# Reading a nanobody interface on a cell wall hydrolase

## The starting design and how it sits

The target is a cell wall hydrolase from Rhodospirillales, possibly a single domain of the full protein. The binder is a nanobody of 116 residues. Everything here, structures and changes in binding alike, is a model's prediction; nothing was observed in an experiment.

Target sequence: MKHTAADADTLARTVFGEARGEKREGQTAVAWVIRNRVEMDLGNDGKPDWWGEGIQGVCKKPGQFSCWLKSDRNARIIQAVTIDHPVFRQCLLVADDVLRNAVADPTIGATHYHHHAIKPAWIKGATVTRRIGAHIFSRA

Starting design: EVQLVESGGGLVQAGGSLRLSCAASGSIANANLTGWYRQAPGKQRVVVASIRSSGETVYSNSVKGRFTISRDNAKNTVYLQMNSLKPEDTAVYYCWLIDPYLNLYWGQGTQVTVSS

Computed backbone of the complex, before any changes:
């Protein structure tokens, strides 16, 4: 998809906050969920629906990814991390691959995910597509 | 181990051009990602541009259309052509490279100063 270096950076930081403990495929899956949300809009007028606008809007929308909340411990970590951190380097490469179509969507069009140990309220209305690492991916 | 050496920095008037070079001590043909960061005085280091082994490039919004990143695998060198330079482009420019094993290598940086 069309993107900037800032988009790739924000996506990488979101993946780092959400999935730094996952293997590359799990990180790729989270990045693809974010991309799927961006693209799901959006056929009306190019404006975002409820996910937020573009990569920046989707990643930073309050309540979507807690790692961007000022009260969350990870907020400072994800904003301070650089390519000196090996896991962040992988997250950056994952984000870049996903945004430039270098890797296929492993989630089968998922727009949601949750940790396998949790049963979110929204799962009743969703179609589970895959489990990758610790996460269960769904279309809703 | 890969060593990176930048060159081509200096003082230039606004509207001018500079070409930065980053010579690698080893092959860059298989580098996953390489590019340039810059750090202005008192500011954090920020991305400028990157290039993959496939030739695909990404630019920050502040430099898009003015800067061009390229690589010459035969010379193991990455370039940054900087046109239409502005005072806000003043910074230390750092070359970097991520190899297939996710090892990160940095150059020592080269100063670019754009006067009005």
């Amino acid at each position: 998809m069309k993107h900037t270096a800032a988009d790739a950076d924000t996506l990488a930081r979101t993946v780092f906050g959400e999935a730094r403990g996952e293997k590359r495929e799990g990180q790729t899956a989270v990045a693809w969920v974010i991309r799927n949300r961006v693209e799901m809009d959006l056929g009306n007028d190019g404006k975002p629906d409820w996910w937020g606008e573009g990569i920046q809007g989707v990643c930073k929308k309050p309540g979507q990814f807690s790692c961007w909340l000022k009260s969350d411990r990870n907020a400072r970590i994800i904003q301070a991390v650089t390519i000196d951190h090996p896991v962040f380097r992988q997250c950056l490469l994952v984000a870049d691959d996903v945004l430039r179509n270098a890797v296929a969507d492993p989630t089968i069009g998922a727009t949601h995910y949750h940790h396998h140990a949790i049963k979110p309220a929204w799962i009743k209305g969703a179609t589970v597509t895959r489990r990758i690492g610790a996460h269960i991916f769904s279309r809703a | 181990e890969v060593q990176l050496v930048e060159s081509g920095g200096g003082l230039v008037q606004a509207g001018g051009s500079l070409r930065l070079s980053c010579a690698a001590s080893g092959s860059i043909a298989n580098a996953n990602l390489t590019g340039w960061y810059r750090q202005a005085p008192g500011k954090q280091r920020v991305v400028v541009a990157s290039i993959r082994s496939s030739g695909e490039t990404v630019y920050s919004n502040s430099v898009k259309g003015r800067f061009t990143i390229s690589r010459d695998n035969a010379k193991n060198t990455v370039y940054l052509q900087m046109n239409s330079l502005k005072p806000e482009d003043t910074a230390v420019y750092y070359c970097w490279l991520i190899d297939p094993y996710l090892n990160l290598y940095w150059g020592q940086g080269t100063q670019v100063t754009v006067s009005s």

Numbering simply runs along each chain, so it doesn't follow an antibody scheme. The nanobody sits on helix residues Ala5, Arg89 to Leu93, Asp96, Asp97 and Arg100 of the target, and on nearby loops with His3, Thr4, Ile83 and Asp84. From CDR1, the binder's Asn32 and Leu33 lie against target Leu93. In CDR2, Arg52 forms salt bridges with Asp96 and Asp97, Glu56 pairs with Arg100, and Val58 covers Thr4 and Ala5. In CDR3, Trp96 rests on Ile83, Ile98 on Arg89, and Leu104 on both and Asp84.

In each trial, substitutions are made in the best design so far, the parent. Try to answer each question before reading on.

## CDR2 and CDR3 across the two helices

Q: Trial 1. I'm worried that Y59R with L104D might wreck binding. Should I be?

A: Yes, binding is predicted to fall far below the parent, which stays. Tyr59, in CDR2, has a backbone-to-backbone hydrogen bond with target Ala5; Leu104, in CDR3, covers Ile83, Asp84 and Arg89. The model can't place the variant with confidence, so its new contacts are unknown. A charged Asp is probably a poor stand-in for greasy Leu against Ile83, though the pair can't be separated.

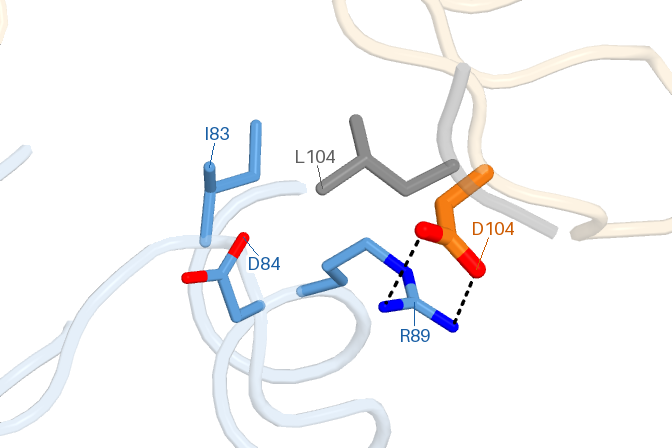
L104D with target residues Ile83, Asp84 and Arg89; the old side chain is gray, the new one orange and the target blue. In every panel, a dashed line is a polar contact in that particular model; the discussion ignores those that don't recur across predictions.

Q: Trial 2. Should I prioritize R52F plus V58R when choosing which binders to make?

A: No, deprioritize the pair; predicted binding is worse, and the parent is kept. Both positions are in CDR2. Arg52 holds Asp96 and Asp97 by charge, and Val58 lies on Thr4 and Ala5. No reliable pose emerges for the variant. Greasy Phe probably suits the two acids poorly, but either substitution could be at fault.

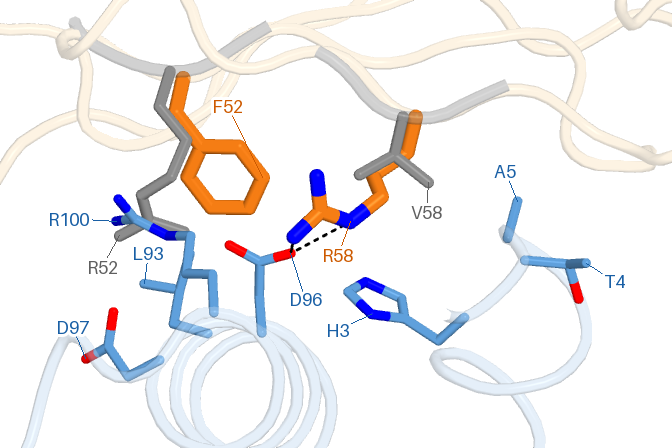
V58R and R52F, with target residues His3, Thr4, Ala5, Leu93, Asp96, Asp97 and Arg100.

Q: Trial 3. If we introduced Y59M and L102Y, should we expect the binder to improve?

A: No, expect a decline, so the parent is unchanged. Tyr59 meets Ala5 through its backbone, and Leu102, in CDR3, uses its backbone to hydrogen-bond with Arg89. Other residues could in principle make such bonds, so the contacts don't explain the loss, and the variant's own pose is uncertain.

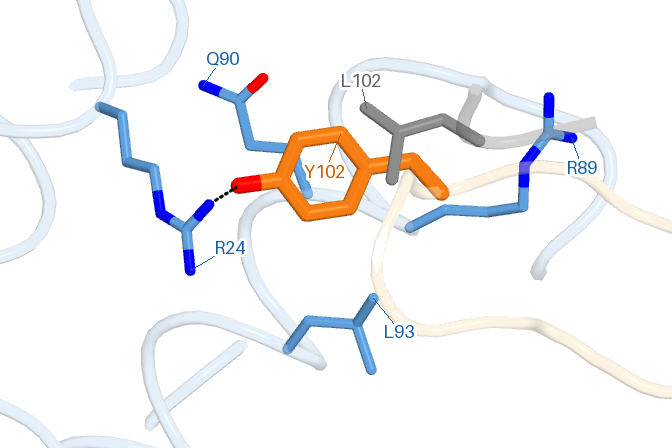
L102Y, with target residues Arg24, Arg89, Gln90 and Leu93.

Q: Trial 4. Could I trouble you to assess whether I98A with N103S makes a better or a worse binder?

A: A much worse one, by prediction; the parent remains. Ile98 lies over target Arg89, while its CDR3 neighbour Asn103 only grazes that residue. The modelled placement of the variant can't be trusted. Ala offers far less surface than Ile, a plausible reason, though N103S came along with it.

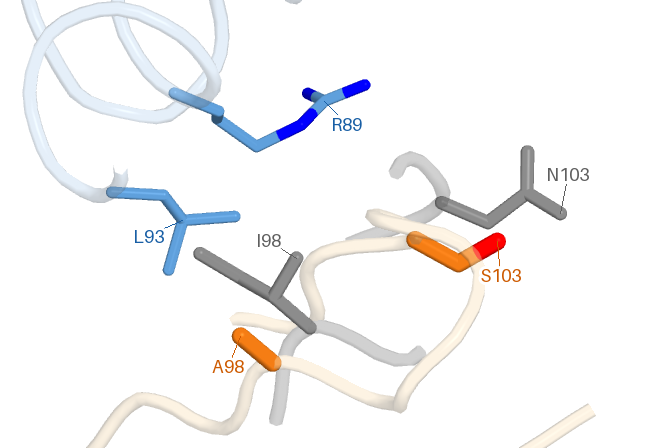
I98A and N103S, with target residues Arg89 and Leu93.

## The acidic patch, Ile83 and their surroundings

Q: Trial 5. What is the expected binding outcome of R52H together with W96Y?

A: Probably much improved binding, so this variant becomes the parent. His52 still touches Asp96 and Arg100 but gives up Arg's salt bridges, along with its like charge near Arg100. Tyr96 keeps the contact with Ile83, and the binder's Ser54 gains a hydrogen bond to Arg100. That new bond may help, but the trial can't divide credit between the substitutions.

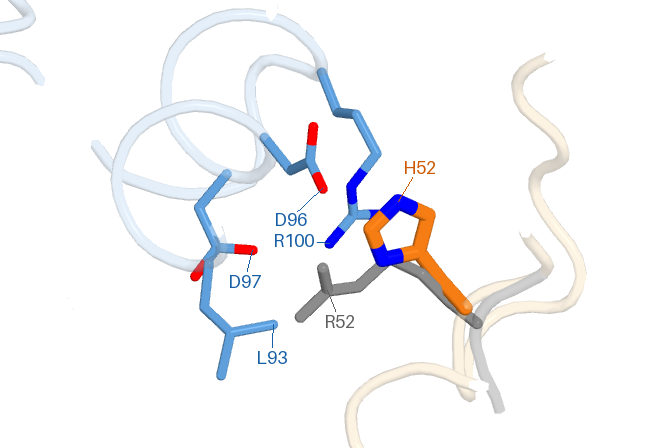
R52H, with target residues Leu93, Asp96, Asp97 and Arg100.

Q: Trial 6. Answer with up, down, or flat: how does the V58W and Y96M variant affect binding?

A: Down, and by a large predicted margin; the parent holds. Val58 sits on Thr4 and Ala5, and Tyr96 on Ile83. The new interface can't be modelled confidently. Trp is much bulkier than Val, which may be too much for this spot, but Y96M could also contribute.

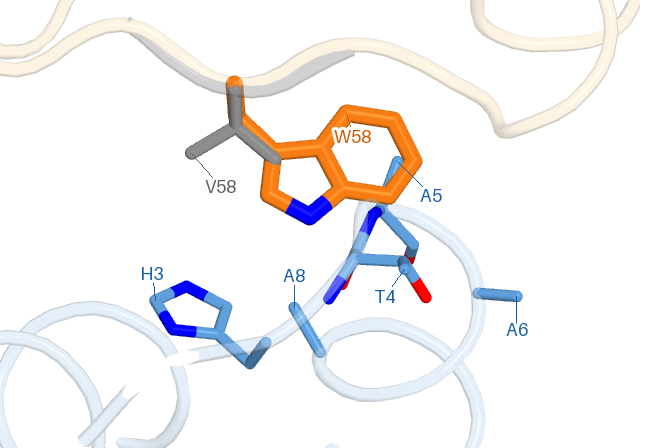
V58W laid onto the earlier design's pose, with target residues His3, Thr4, Ala5, Ala6 and Ala8.

Q: Trial 7. I'm worried that E56Y and I98P might wreck binding. Should I be?

A: Yes, binding is predicted to worsen greatly, and the parent stands. Glu56, in CDR2, contacts target Arg100 and forms a salt bridge with it, while Ile98 covers Arg89. Tyr lacks the negative charge that answers Arg100, a likely cost. The pose is too uncertain to say more, and I98P may share the blame.

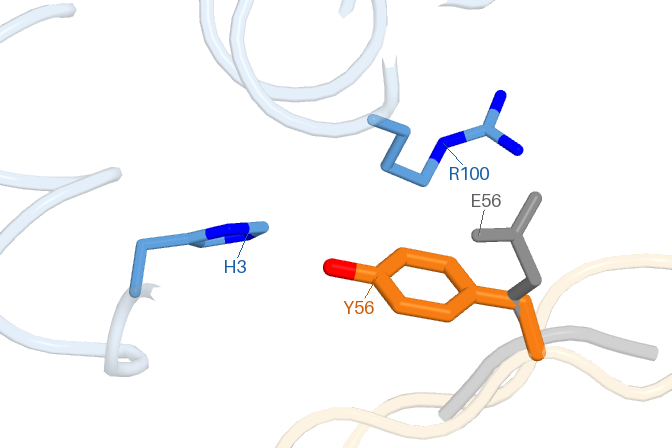
E56Y laid onto the earlier design's pose, with target residues His3 and Arg100.

Q: Trial 8. Should I prioritize Y59P with I98R when choosing which binders to make?

A: No, deprioritize them; predicted binding drops sharply, and the parent carries on. Tyr59 has its backbone link to Ala5, and Ile98 its greasy contact with Arg89. I98R would bring one positive charge towards another, which probably hurts, although the variant has no dependable pose and Y59P is also present.

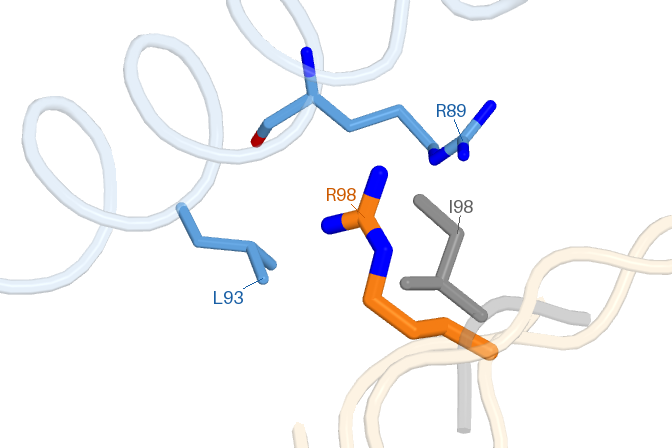
I98R laid onto the earlier design's pose, with target residues Arg89 and Leu93.

Q: Trial 9. If we introduced H52R alone, should we expect the binder to improve?

A: No, expect a decline; His52 stays in the parent. Arg52 recovers the salt bridges with Asp96 and Asp97 and still touches Arg100, yet the prediction is worse. Its positive charge again lies close to that of Arg100, which may outweigh the gain. Because this substitution stands alone, it shows that His is favored over Arg in this parent.

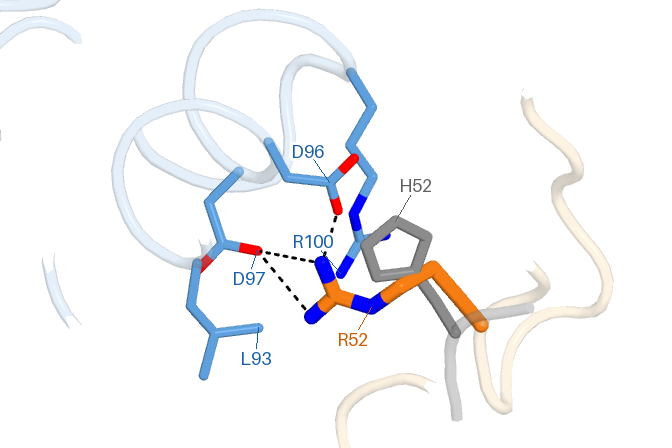
H52R, with target residues Leu93, Asp96, Asp97 and Arg100.

## CDR1, Leu93 and the neighbouring loops

Q: Trial 10. Could I trouble you to assess whether L33F with L102F makes a better or a worse binder?

A: A far worse binder, according to the model, so the parent is retained. Leu33, in CDR1, rests on target Leu93. Leu102 hydrogen-bonds to Arg89 through its backbone and also touches Gln90 and Leu93. Both replacements remain greasy, so added bulk is the likelier problem, but the variant isn't placed confidently and the two aren't separated.

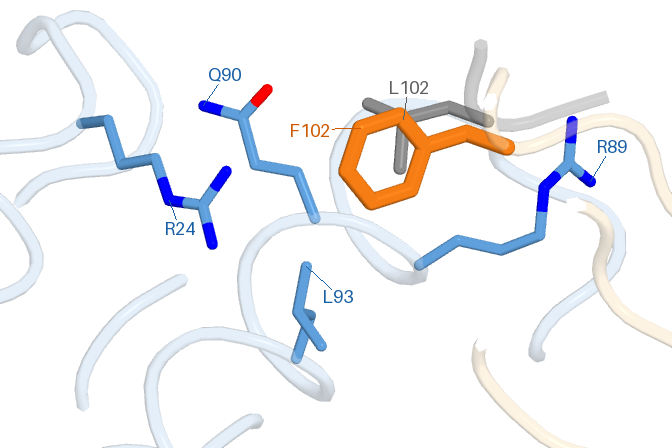
L102F, with target residues Arg24, Arg89, Gln90 and Leu93.

Q: Trial 11. What is the expected binding outcome of V58Y plus L104Y?

A: Probably severely diminished binding; the parent stays put. Val58 covers Thr4 and Ala5, and Leu104 covers Ile83, Asp84 and Arg89. Tyr is larger and more polar than either original, which may suit neither contact. The model offers no trustworthy pose to show which one matters more.

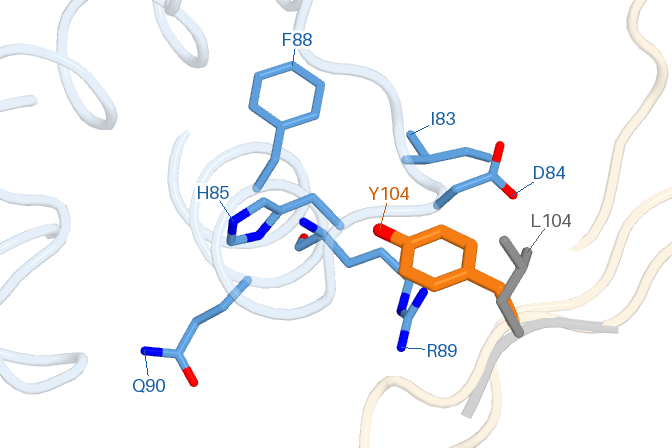
L104Y laid onto the earlier design's pose, with target residues Ile83, Asp84, His85, Phe88, Arg89 and Gln90.

Q: Trial 12. Answer with up, down, or flat: how does the Y59L and N103Y variant affect binding?

A: Down, with a large predicted loss, and the parent is kept. Tyr59 bonds to Ala5 through its backbone, and Asn103 has only a marginal contact with Arg89. Neither contact accounts for so big a drop, and the variant's pose is unreliable.

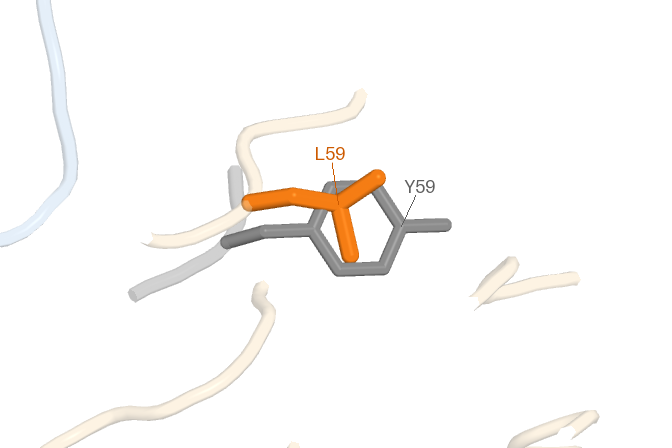
Y59L, where no target residue is close enough to be drawn.

Q: Trial 13. I'm worried that L33M might wreck binding. Should I be?

A: No, it seems to leave predicted binding about the same, and the parent keeps Leu33. Met33 still lies on target Leu93 and also reaches Asp96. Met is greasy and similar in size to Leu, which probably explains the tolerance.

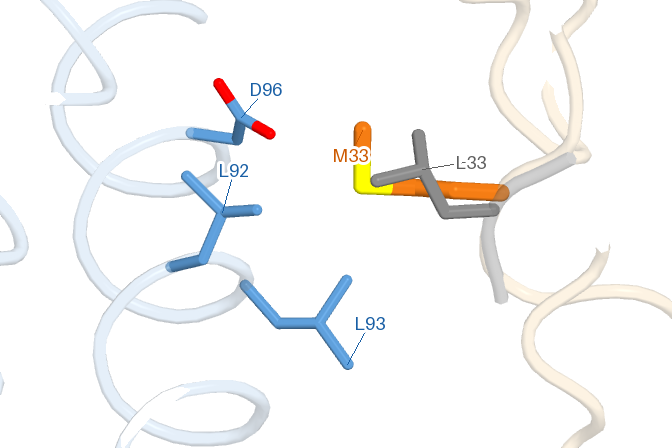
L33M, with target residues Leu92, Leu93 and Asp96.

Q: Trial 14. Should I prioritize N32K with Y96D when choosing which binders to make?

A: No, deprioritize the pair; predicted binding falls, and the parent is unaltered. Asn32, in CDR1, touches Leu93, whereas Lys32 loses that contact and brings its positive charge near target Arg24. Asp96 has only a faint contact with Ile83, where Tyr96 rested firmly. Val58 gains a contact with His3, evidently not enough to compensate. The like charges probably count against Lys, but Y96D may matter as much.

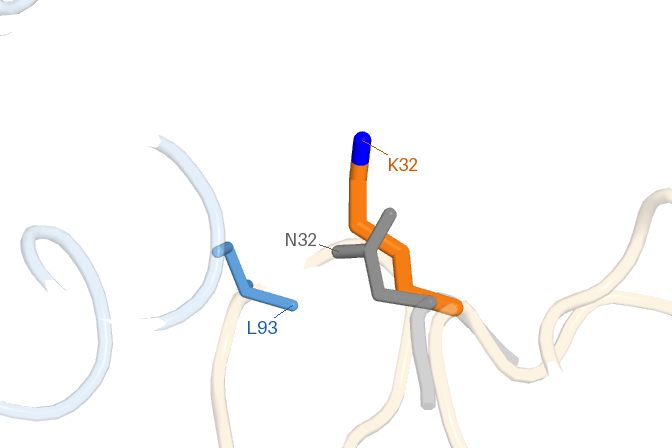
N32K, with target residue Leu93.

## CDR2 around Arg100, with its neighbours

Q: Trial 15. If we introduced S54Y and Y59Q, should we expect the binder to improve?

A: No, expect a decline, so the parent is untouched. Ser54 hydrogen-bonds to Arg100; Tyr54 lies against that residue instead. Gln59 keeps the backbone bond to Ala5. Losing the polar contact at position 54 may be the cost, though Y59Q can't be cleared.

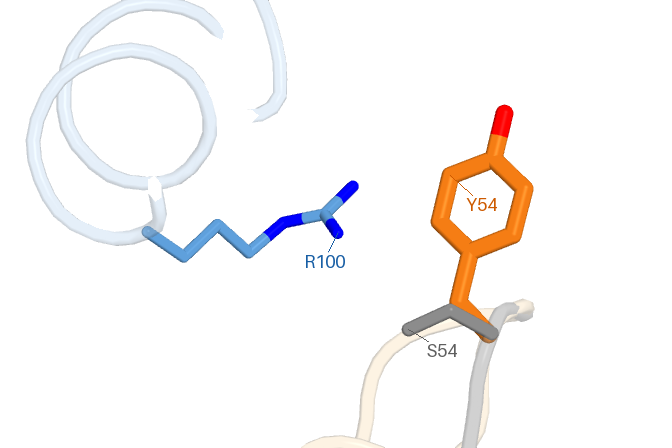
S54Y, with target residue Arg100.

Q: Trial 16. Could I trouble you to assess whether N32E with H52R makes a better or a worse binder?

A: A better binder, by prediction, and the new parent. Glu32 keeps the contact with Leu93. Arg52 regains salt bridges with Asp96 and Asp97 and touches Arg100, despite the like charge there. Val58 also reaches His3. Since H52R alone was predicted to be worse, the gain seems to depend on N32E, whose negative charge may suit a surface with Arg24 nearby. N32E is never tried alone.

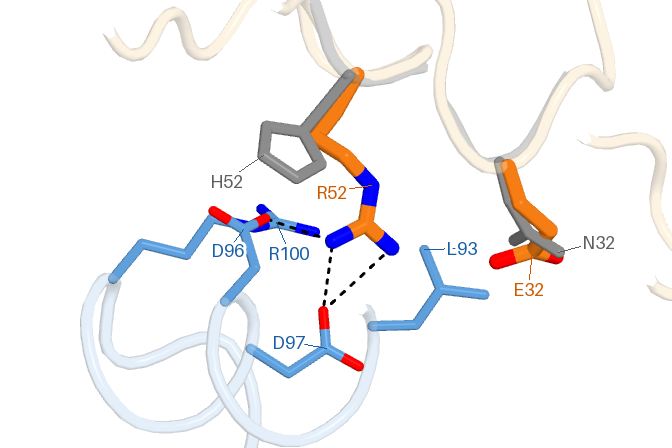
H52R and N32E, with target residues Leu93, Asp96, Asp97 and Arg100.

Q: Trial 17. What is the expected binding outcome of R52D together with I98W?

A: Probably much diminished binding; the parent survives. Arg52 pairs with Asp96 and Asp97, and Ile98 covers Arg89. Asp52 would set a negative charge facing two others, a likely source of repulsion. The variant's pose is not dependable, and bulky Trp98 may add to the loss.

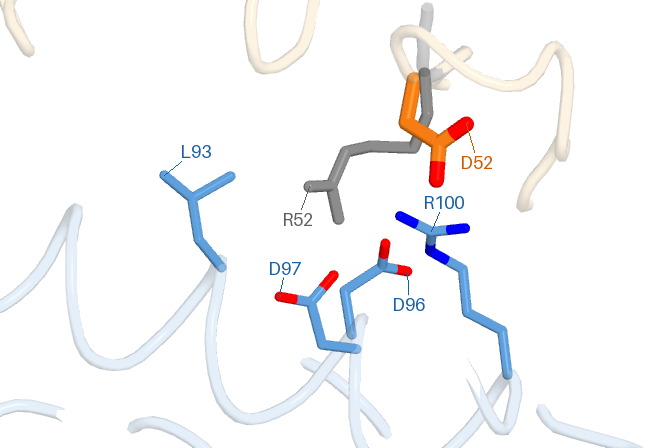
R52D laid onto the earlier design's pose, with target residues Leu93, Asp96, Asp97 and Arg100.

Q: Trial 18. Answer with up, down, or flat: how does the E56D variant affect binding?

A: Up, by prediction, and it becomes the parent. In the previous parent, Glu56 touches target Arg100 but no longer shows the salt bridge it had at the start. Asp56 keeps the touch and forms the salt bridge. That restored charge pairing is the likely reason, and no other substitution shares the credit.

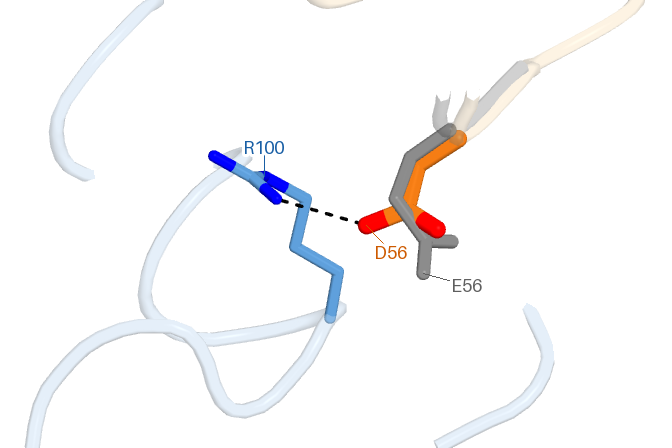
E56D, with target residue Arg100.

## The final design

The last parent is the best design overall, with predicted binding far better than the start and a confidently modelled interface. It differs by N32E, E56D and W96Y; position 52 went to His and returned to Arg.

Final design: EVQLVESGGGLVQAGGSLRLSCAASGSIANAELTGWYRQAPGKQRVVVASIRSSGDTVYSNSVKGRFTISRDNAKNTVYLQMNSLKPEDTAVYYCYLIDPYLNLYWGQGTQVTVSS

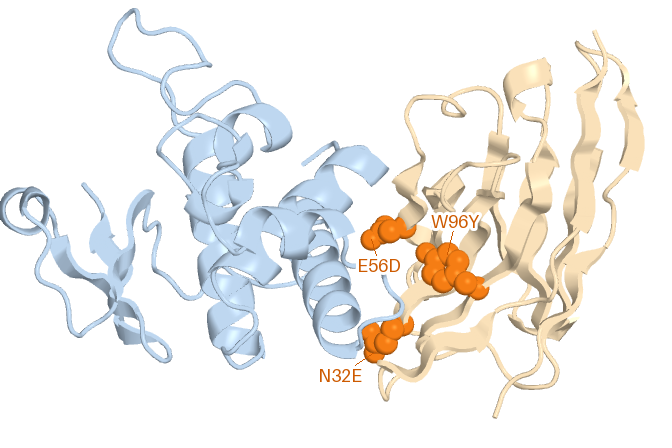
The whole final complex, with the target pale blue, the binder pale orange, and the side chains that differ from the start shown as orange spheres.

## What this target wants from a binder

The predictions favor matching charge along the helix that carries Asp96, Asp97 and Arg100. Position 56 wants a short acid facing Arg100, the clearest lesson because E56D was tried alone. Position 52 depends on context: His is preferred beside Asn32, while Arg works in the design with Glu32. Phe and Asp there both belong to losing pairs. At position 32, Glu appears in a winning pair and Lys in a losing one, so avoiding extra positive charge near Arg24 is sensible but unproven. Ser54 is worth keeping for its hydrogen bond to Arg100.

The greasy contacts seem to want modest size. Leu or Met serves at position 33 against Leu93. Val58 suits Thr4 and Ala5, and every pair replacing it with Arg, Trp or Tyr lost. Ile98 over Arg89 and Leu104 over Ile83 and Arg89 look equally worth keeping: Ala, Pro, Arg and Trp fail at 98, as do Asp and Tyr at 104, always with a partner substitution. Tyr96 is a good choice against Ile83.

Tyr59 and Leu102 are best left alone, although their backbone bonds don't explain why their side chains matter. Asn103 changed only within losing pairs, so its own role remains open.